# Design review: a nanobody against an XRE-family helix-turn-helix domain

An alanine near the end of a helix lies at the heart of this site on the XRE-family helix-turn-helix domain of a DNA-binding transcriptional regulator from Allisonella histaminiformans. With only a methyl group for a side chain, it lets the starting nanobody approach closely enough to hydrogen bond to its backbone.

Target sequence: MNAKELIGEMVNERMAKGWTQYRLAKKSGISREAIAKIERGNRTPNLTTFIVLMGAMGIEIELKKESEKK

Starting nanobody: EVQLVESGGGQVETGGSLRLSCQASGSISRIKSMAWFRQRPGKEREFVATILSEDDSTTYGSSVKGRFTISRDNAKSTVYLQMNSLKPEDTAVYYCYASIRFSSSWGQGTQVTVSS

Predicted structure:
Amino acid sequence: MNAKELIGEMVNERMAKGWTQYRLAKKSGISREAIAKIERGNRTPNLTTFIVLMGAMGIEIELKKESEKK
Amino acid sequence: EVQLVESGGGQVETGGSLRLSCQASGSISRIKSMAWFRQRPGKEREFVATILSEDDSTTYGSSVKGRFTISRDNAKSTVYLQMNSLKPEDTAVYYCYASIRFSSSWGQGTQVTVSS
Repeated sequence: MNAKELIGEMVNERMAKGWTQYRLAKKSGISREAIAKIERGNRTPNLTTFIVLMGAMGIEIELKKESEKK
Repeated sequence: EVQLVESGGGQVETGGSLRLSCQASGSISRIKSMAWFRQRPGKEREFVATILSEDDSTTYGSSVKGRFTISRDNAKSTVYLQMNSLKPEDTAVYYCYASIRFSSSWGQGTQVTVSS
């Protein structure tokens, strides 16, 4: 999964929650303008920003090793 | 864990209607919202509609507003998408999505084909 796909999942969750970009900005402390640029693909968020946005929506990010070999 | 199963897809002529269903099972009391997304040929997955568990409020994507209606049964285990006035542009795989407290779940998708 690449960065574009991860940002896509973030947008999917925001939309599924019925949240506006303003609500995500309020909950995350990230400006609405930055969120809009990130969602349009005009700005790549750093790792900290992405984690804060996902956490504002209640999503935890975990590192997952490949599953056990068969 | 929440499992989602879509049904009701198929082929229909332009101007026709279809009703999609999404049955949720497992920890369904933990679902915060249920939504429909679709993936048109050669396009990214796009938002269609959502219904919130708290108050049944709904939100629609601009391309389907006025034509599609999302609803839910009283048990809150099944979500429907009533699709009216279908156009060839609505041809896509439709996916059910559940937003859960700390996670999300996708269905496997159901094909909708709208012919001229």

All structures and binding effects described here are computed, and none has been measured in an experiment. Numbering runs sequentially along each chain and follows no antibody scheme.

The alanine is target Ala16. In the starting design, binder Ser33 and Thr50 hydrogen bond to its backbone, while Ala35, Thr50 and Tyr97 sit against it. Binder Tyr97 and Ser99 hydrogen bond to target Glu13, and binder Leu52 rests on target Lys17. From the nanobody framework, Phe37 and Trp106 meet target Asn12, Phe47 covers Met15, and Glu44 forms a salt bridge with Lys4.

1. Thr59Met/Tyr97His gives a large predicted loss against the starting design. Binder Thr59 in CDR2 only grazes target Gly18, whereas Tyr97 in CDR3 bonds to Glu13 and lies against Ala16. The variant cannot be placed reliably on the target. Histidine may be too short to do both of tyrosine's jobs, though the two mutations are not tested separately.

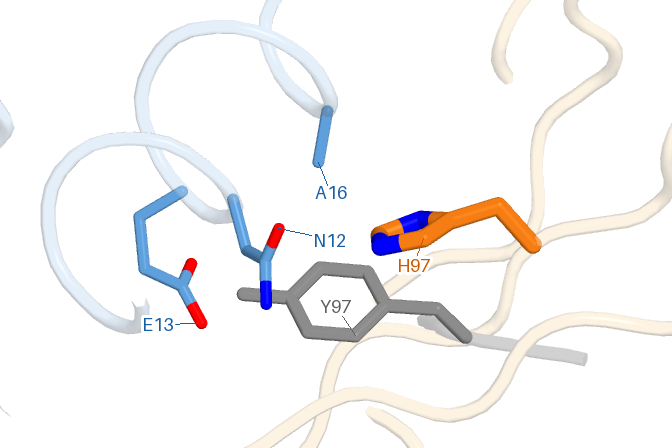
Tyr97His beside target Asn12, Glu13 and Ala16, with the old side chain in gray, the new one in orange and target residues in blue. The close-ups each come from a single predicted structure, whose polar contacts are dashed; some don't hold up in repeat predictions, and the text doesn't count them.

2. Thr50Ser is expected to be a weaker binder than the starting design. Binder Thr50 in CDR2 both hydrogen bonds to the backbone of target Ala16 and fits against that residue. Serine keeps the hydroxyl but lacks the methyl group, and the binding arrangement becomes uncertain. The methyl may fill space or hold the hydroxyl in position.

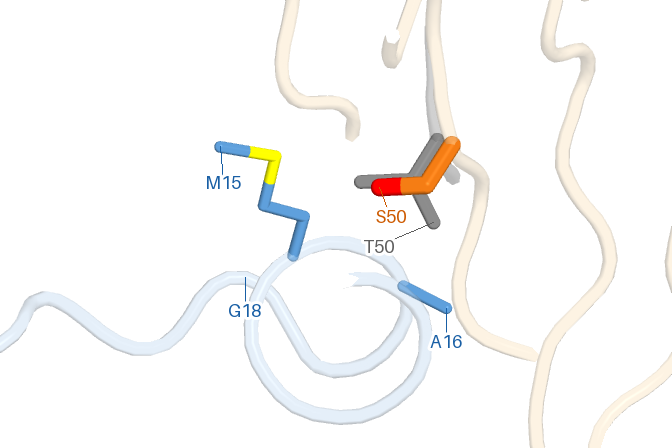
Thr50Ser with target Met15, Ala16 and Gly18.

3. For Ser99Asn/Phe102Ser, the predicted effect is strongly negative, and the starting design stays. In CDR3, Ser99 bonds to target Glu13, while Phe102 brushes the target loop of Gly58, Ile59 and Glu60. No dependable complex emerges for the variant. The longer asparagine could misplace the bond to Glu13, but removing the aromatic ring could also contribute.

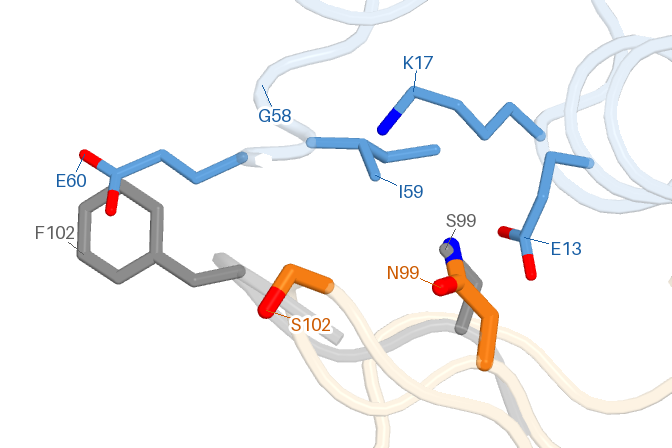
Ser99Asn/Phe102Ser with target Glu13, Lys17 and Gly58 to Glu60.

4. Phe102Lys brings a predicted gain over the starting design and is carried forward. Where phenylalanine only skims the target loop, binder Lys102 lies along Glu60, forms a salt bridge with it and makes a backbone-to-backbone hydrogen bond with Gly58. Lysine seems to suit this acidic spot because its flexible hydrocarbon stem can pack while its charged tip reaches the carboxylate.

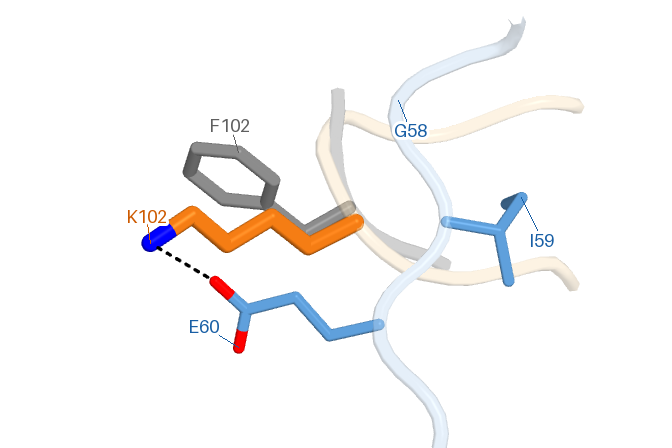
Phe102Lys beside target Gly58, Ile59 and Glu60.

5. Thr50Leu is much less likely to bind, by the model, than the best design so far. Leucine has no hydroxyl to replace the bond from binder Thr50 to the backbone of target Ala16, and the variant finds no settled position. Its extra bulk may also hold the nanobody away from the helix.

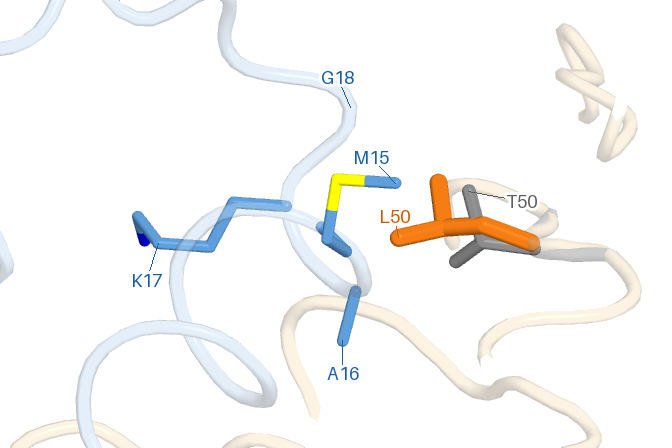
Thr50Leu laid onto the earlier design's pose, with target Met15 to Gly18.

6. Ser33Tyr produces a large predicted loss. Binder Ser33 in CDR1 is close enough to target Ala16 to bond to its backbone, and with tyrosine there the model gives no trustworthy placement. Tyrosine also carries a hydroxyl, but at the far end of a ring that probably cannot fit in so short a gap.

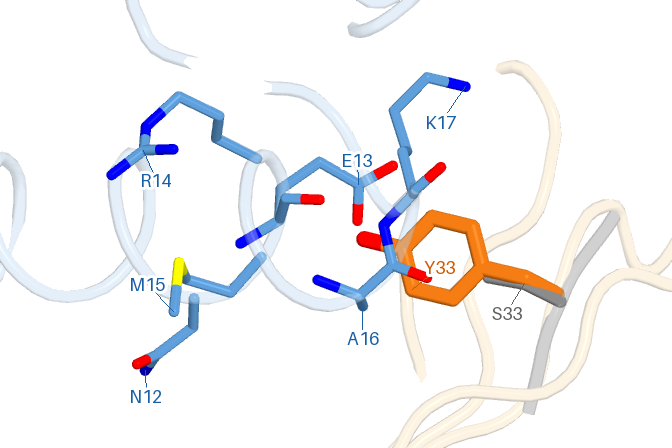
Ser33Tyr laid onto the earlier design's pose, with target Asn12 to Lys17.

7. Leu52Lys/Lys102Pro/Ser104Arg is expected to be a far weaker binder. Beforehand, binder Leu52 rests on target Lys17, Lys102 engages Gly58 and Glu60, and Ser104 just reaches Glu13. The new contacts are uncertain. Proline cannot keep the salt bridge and restricts the CDR3 backbone, while Lys52 would bring a positive charge near target Lys17. Either could hurt, and no mutation is isolated.

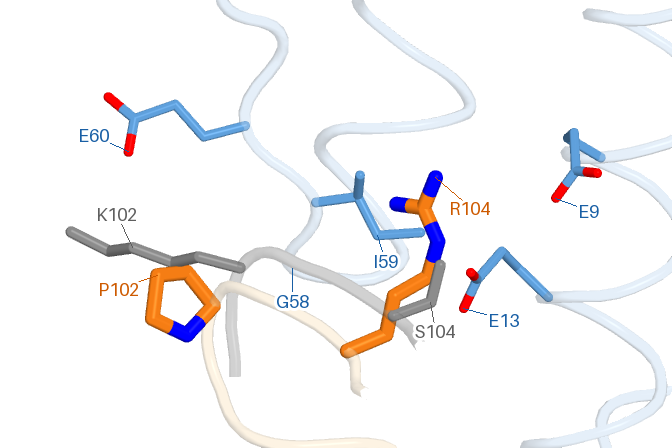
Lys102Pro/Ser104Arg with target Glu9, Glu13 and Gly58 to Glu60.

8. The predicted effect of Thr50Val is strongly negative. Valine nearly matches threonine in shape but has a methyl in place of the hydroxyl, so its side chain cannot bond to the backbone of target Ala16. The variant has no well-defined binding mode. Together with the serine and leucine results, this suggests that binder position 50 needs both the hydroxyl and the compact branched shape.

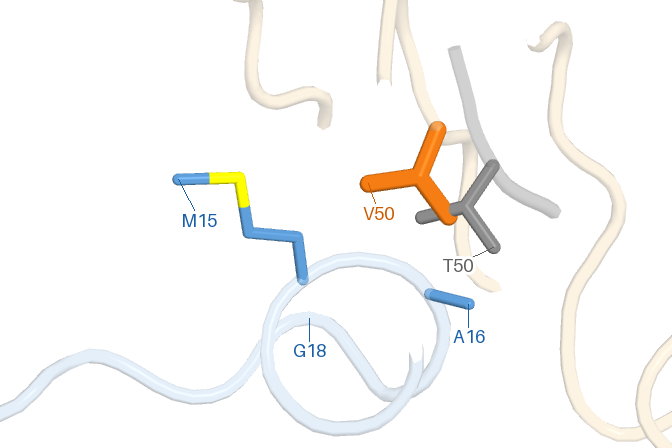
Thr50Val with target Met15, Ala16 and Gly18.

9. Lys32Arg/Leu52Gln/Lys102Phe results in a predicted loss. Binder position 32 has no lasting target contact with either residue. Gln52 trades leucine's contact with target Lys17 for a hydrogen bond to the Ala16 backbone. Phe102 still leans on target Glu60 but gives up the salt bridge and the bond to Gly58, and elsewhere binder Trp106 loses a hydrogen bond to target Glu9. Undoing the mutation from variant 4 is a plausible cause, though the others may share in it.

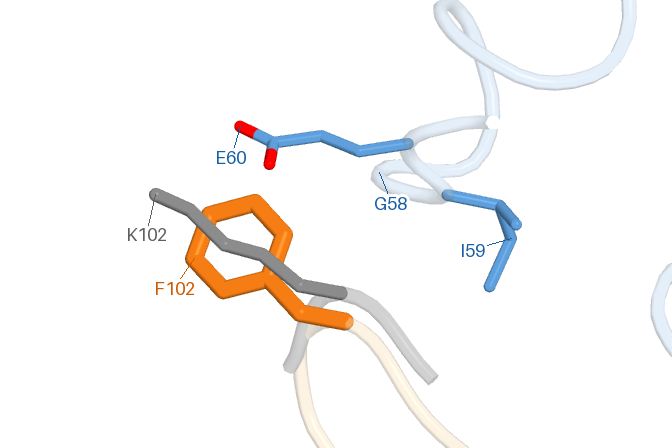
Lys102Phe beside target Gly58, Ile59 and Glu60.

10. With Ser33Asp/Thr50Ile/Ser103Tyr, the nanobody is far less likely to bind, by the model. Both binder hydroxyls that bond to the backbone of target Ala16 disappear, and a large ring replaces Ser103, which lightly touches target Ile59. No convincing complex is found. The loss agrees with the earlier results at position 50, although a charge at 33 or bulk at 103 might add to it.

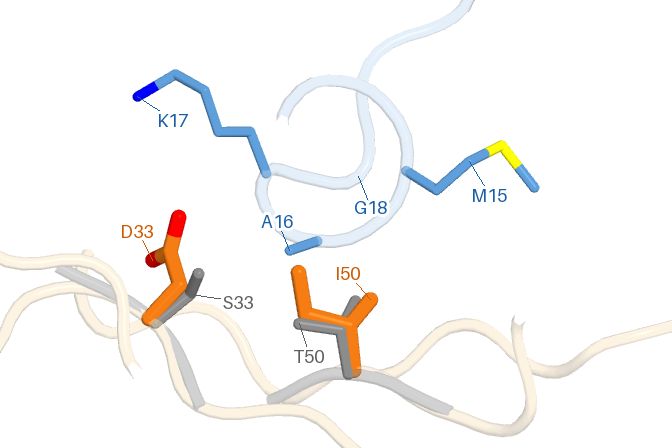
Ser33Asp/Thr50Ile laid onto the earlier design's pose, with target Met15 to Gly18.

11. Met34Ile/Leu52Gln is expected to be a stronger binder, and both mutations join Lys102 in the best design so far. Binder Gln52 keeps leucine's contact with target Lys17 and adds a hydrogen bond to the Ala16 backbone. An amide is a natural partner for a helix end, where backbone carbonyls are often free. Position 34 makes no persistent target contact before or after, but Ile34 could help from within the nanobody, so the credit cannot be divided.

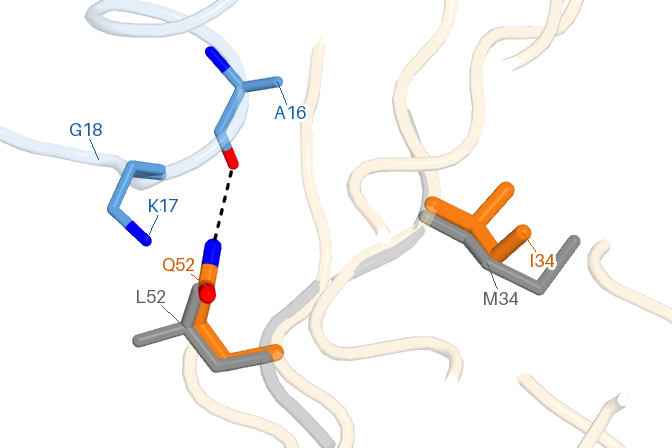
Met34Ile/Leu52Gln with target Ala16, Lys17 and Gly18.

12. Tyr97Ile/Ser99Thr/Ser103Tyr leads to a large predicted loss. In the best design so far, binder Tyr97 spans target Asn12, Glu13 and Ala16 and joins Ser99 in bonding to Glu13, while Ser103 grazes Glu13 and Ile59. The variant's position on the target is unresolved. Isoleucine lacks tyrosine's reach and hydroxyl, which may matter alongside the added bulk at 99 and 103.

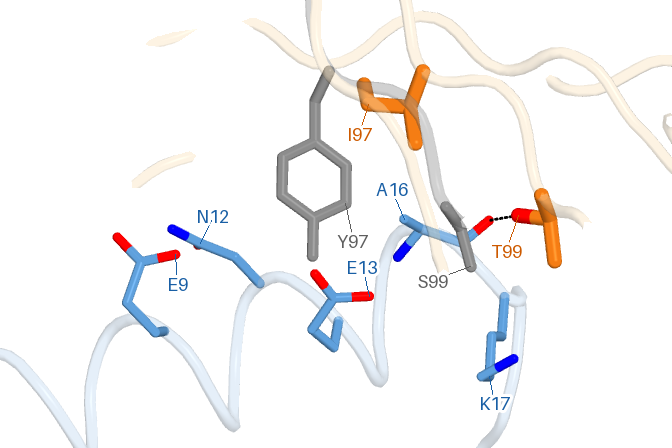
Tyr97Ile/Ser99Thr with target Glu9, Asn12, Glu13, Ala16 and Lys17.

13. For Arg30Ser/Ser33Ala/Ser53Trp, the predicted effect is positive, and all three mutations are kept. Binder Ala33 loses serine's hydrogen bond to target Ala16 and retains only a faint contact. Positions 30 and 53 have no consistent contact with the target in either form. The contacts do not explain the gain, but they show that the bond from position 33 can be spared in this setting.

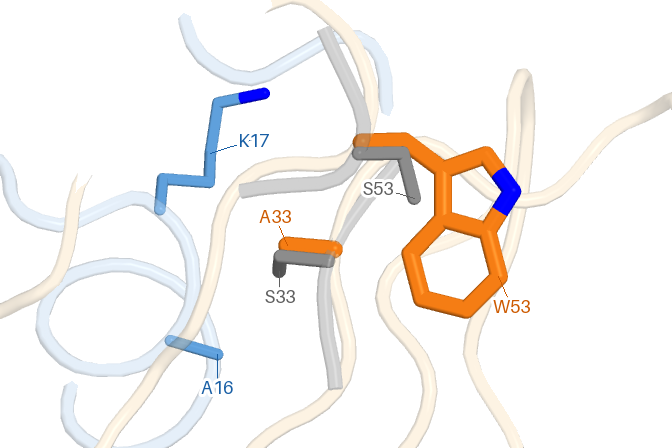
Ser33Ala/Ser53Trp with target Ala16 and Lys17.

14. Thr50Gly/Tyr97Ser is expected to be a much weaker binder than the best design so far. Binder Thr50 and Tyr97 both press against target Ala16, and they bond to its backbone and to Glu13 respectively. Shrinking both probably hollows out the center of the interface, and the model cannot seat the variant with any certainty.

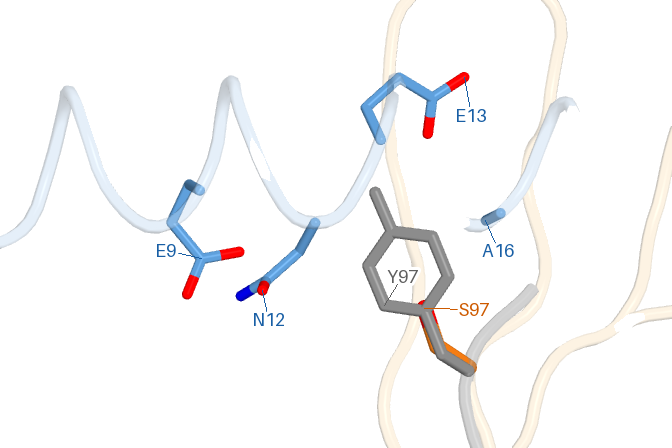
Tyr97Ser laid onto the earlier design's pose, with target Glu9, Asn12, Glu13 and Ala16.

15. Tyr97Arg/Ser99Tyr has a strongly negative predicted effect. It replaces both binder residues that hydrogen bond to target Glu13, and no reliable arrangement takes their place. Arginine could in principle pair with the glutamate, but opposite charge is not enough in this combination. It may fit the helix less well than the tyrosine ring, or Tyr99 may crowd it.

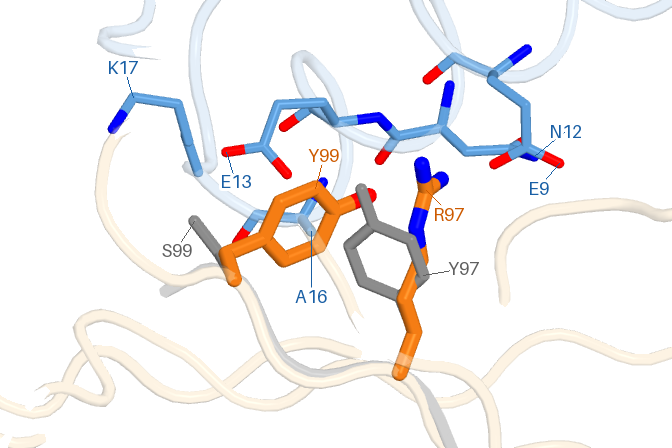
Tyr97Arg/Ser99Tyr laid onto the earlier design's pose, with target Glu9, Asn12, Glu13, Ala16 and Lys17.

16. Ala33Tyr/Gln52Leu/Ser103Asn makes the design much less likely to bind, by the model. Leucine cannot keep the bond from binder Gln52 to the backbone of target Ala16, and Ser103 has only glancing contacts with target Glu13 and Ile59 to lose. The variant's own contacts are unclear. Tyrosine at 33 gives a large predicted loss alone in variant 6, so crowding there is a likely contributor.

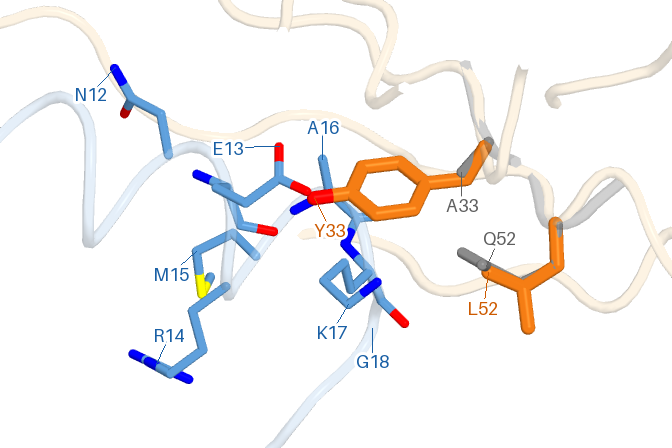
Ala33Tyr/Gln52Leu laid onto the earlier design's pose, with target Asn12 to Gly18.

17. Ile100Leu yields a predicted gain and becomes part of the best design so far. Neither residue at this CDR3 position stays in touch with the target, so the contacts offer no explanation. Moving the side-chain branch away from the backbone might help the loop position its neighbors Ser99 and Lys102, but that is conjecture.

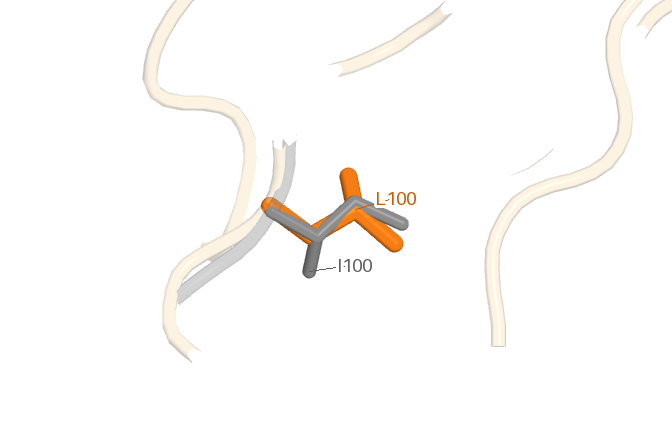
Ile100Leu, with no target residue close enough to be drawn.

18. Arg101Asn/Lys102Gln/Ser103Met is expected to be a weaker binder. Binder positions 101 and 103 keep their light contacts with target Gly58 and Ile59 respectively. Lys102 lies against target Glu60, with a salt bridge and a backbone hydrogen bond that now also goes to Glu60, whereas Gln102 merely brushes the loop. As in variant 9, the loss coincides with removal of the lysine, although the other mutations are not ruled out.

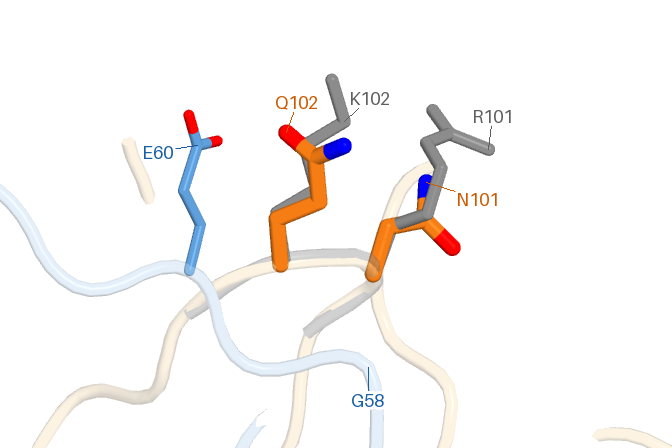
Arg101Asn/Lys102Gln with target Gly58 and Glu60.

19. Ala33Ile causes a large predicted loss and is not kept. Binder Ala33 only just meets target Ala16, yet with isoleucine the model finds no secure placement. Along with the tyrosine result, this suggests that position 33 has little spare room, even though its contact is light.

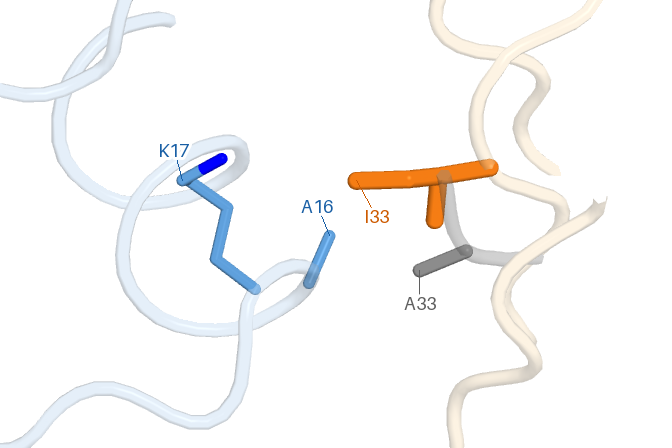
Ala33Ile with target Ala16 and Lys17.

The best design overall is variant 17: EVQLVESGGGQVETGGSLRLSCQASGSISSIKAIAWFRQRPGKEREFVATIQWEDDSTTYGSSVKGRFTISRDNAKSTVYLQMNSLKPEDTAVYYCYASLRKSSSWGQGTQVTVSS

It carries Arg30Ser/Ser33Ala/Met34Ile/Leu52Gln/Ser53Trp/Ile100Leu/Phe102Lys. It is expected to be a much stronger binder than the starting design, and its interface is modeled with confidence.

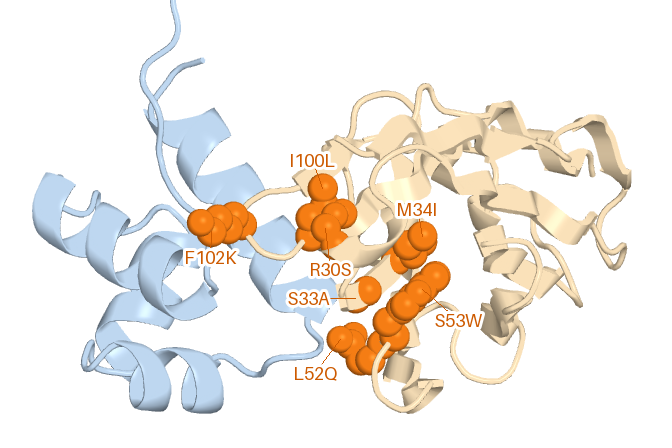
The whole final complex, with the target in pale blue, the binder in pale orange and the side chains that differ from the start as orange spheres.

The predictions favor a binder that fits closely around target Ala16 and offers hydrogen bonds to its backbone. That means threonine at binder position 50, where even serine and valine give predicted losses, and a small residue such as alanine or serine at 33. Glutamine at 52, gained together with Ile34, adds a bond to the same backbone while resting on target Lys17. Binder Tyr97 and Ser99 supply the hydrogen bonds to target Glu13, and every variant that replaces them fares far worse, though always with more than one mutation.

At the target loop, the predictions favor lysine at binder position 102 to pair with Glu60. Binder Ala35 and the framework residues Phe37, Glu44, Phe47 and Trp106 complete the interface, with no alternatives tested. Positions without steady target contact can also matter, as Leu100 shows. The changes to avoid are bulk at 33, replacing Thr50, disturbing Tyr97 and Ser99, and removing the positive charge at 102.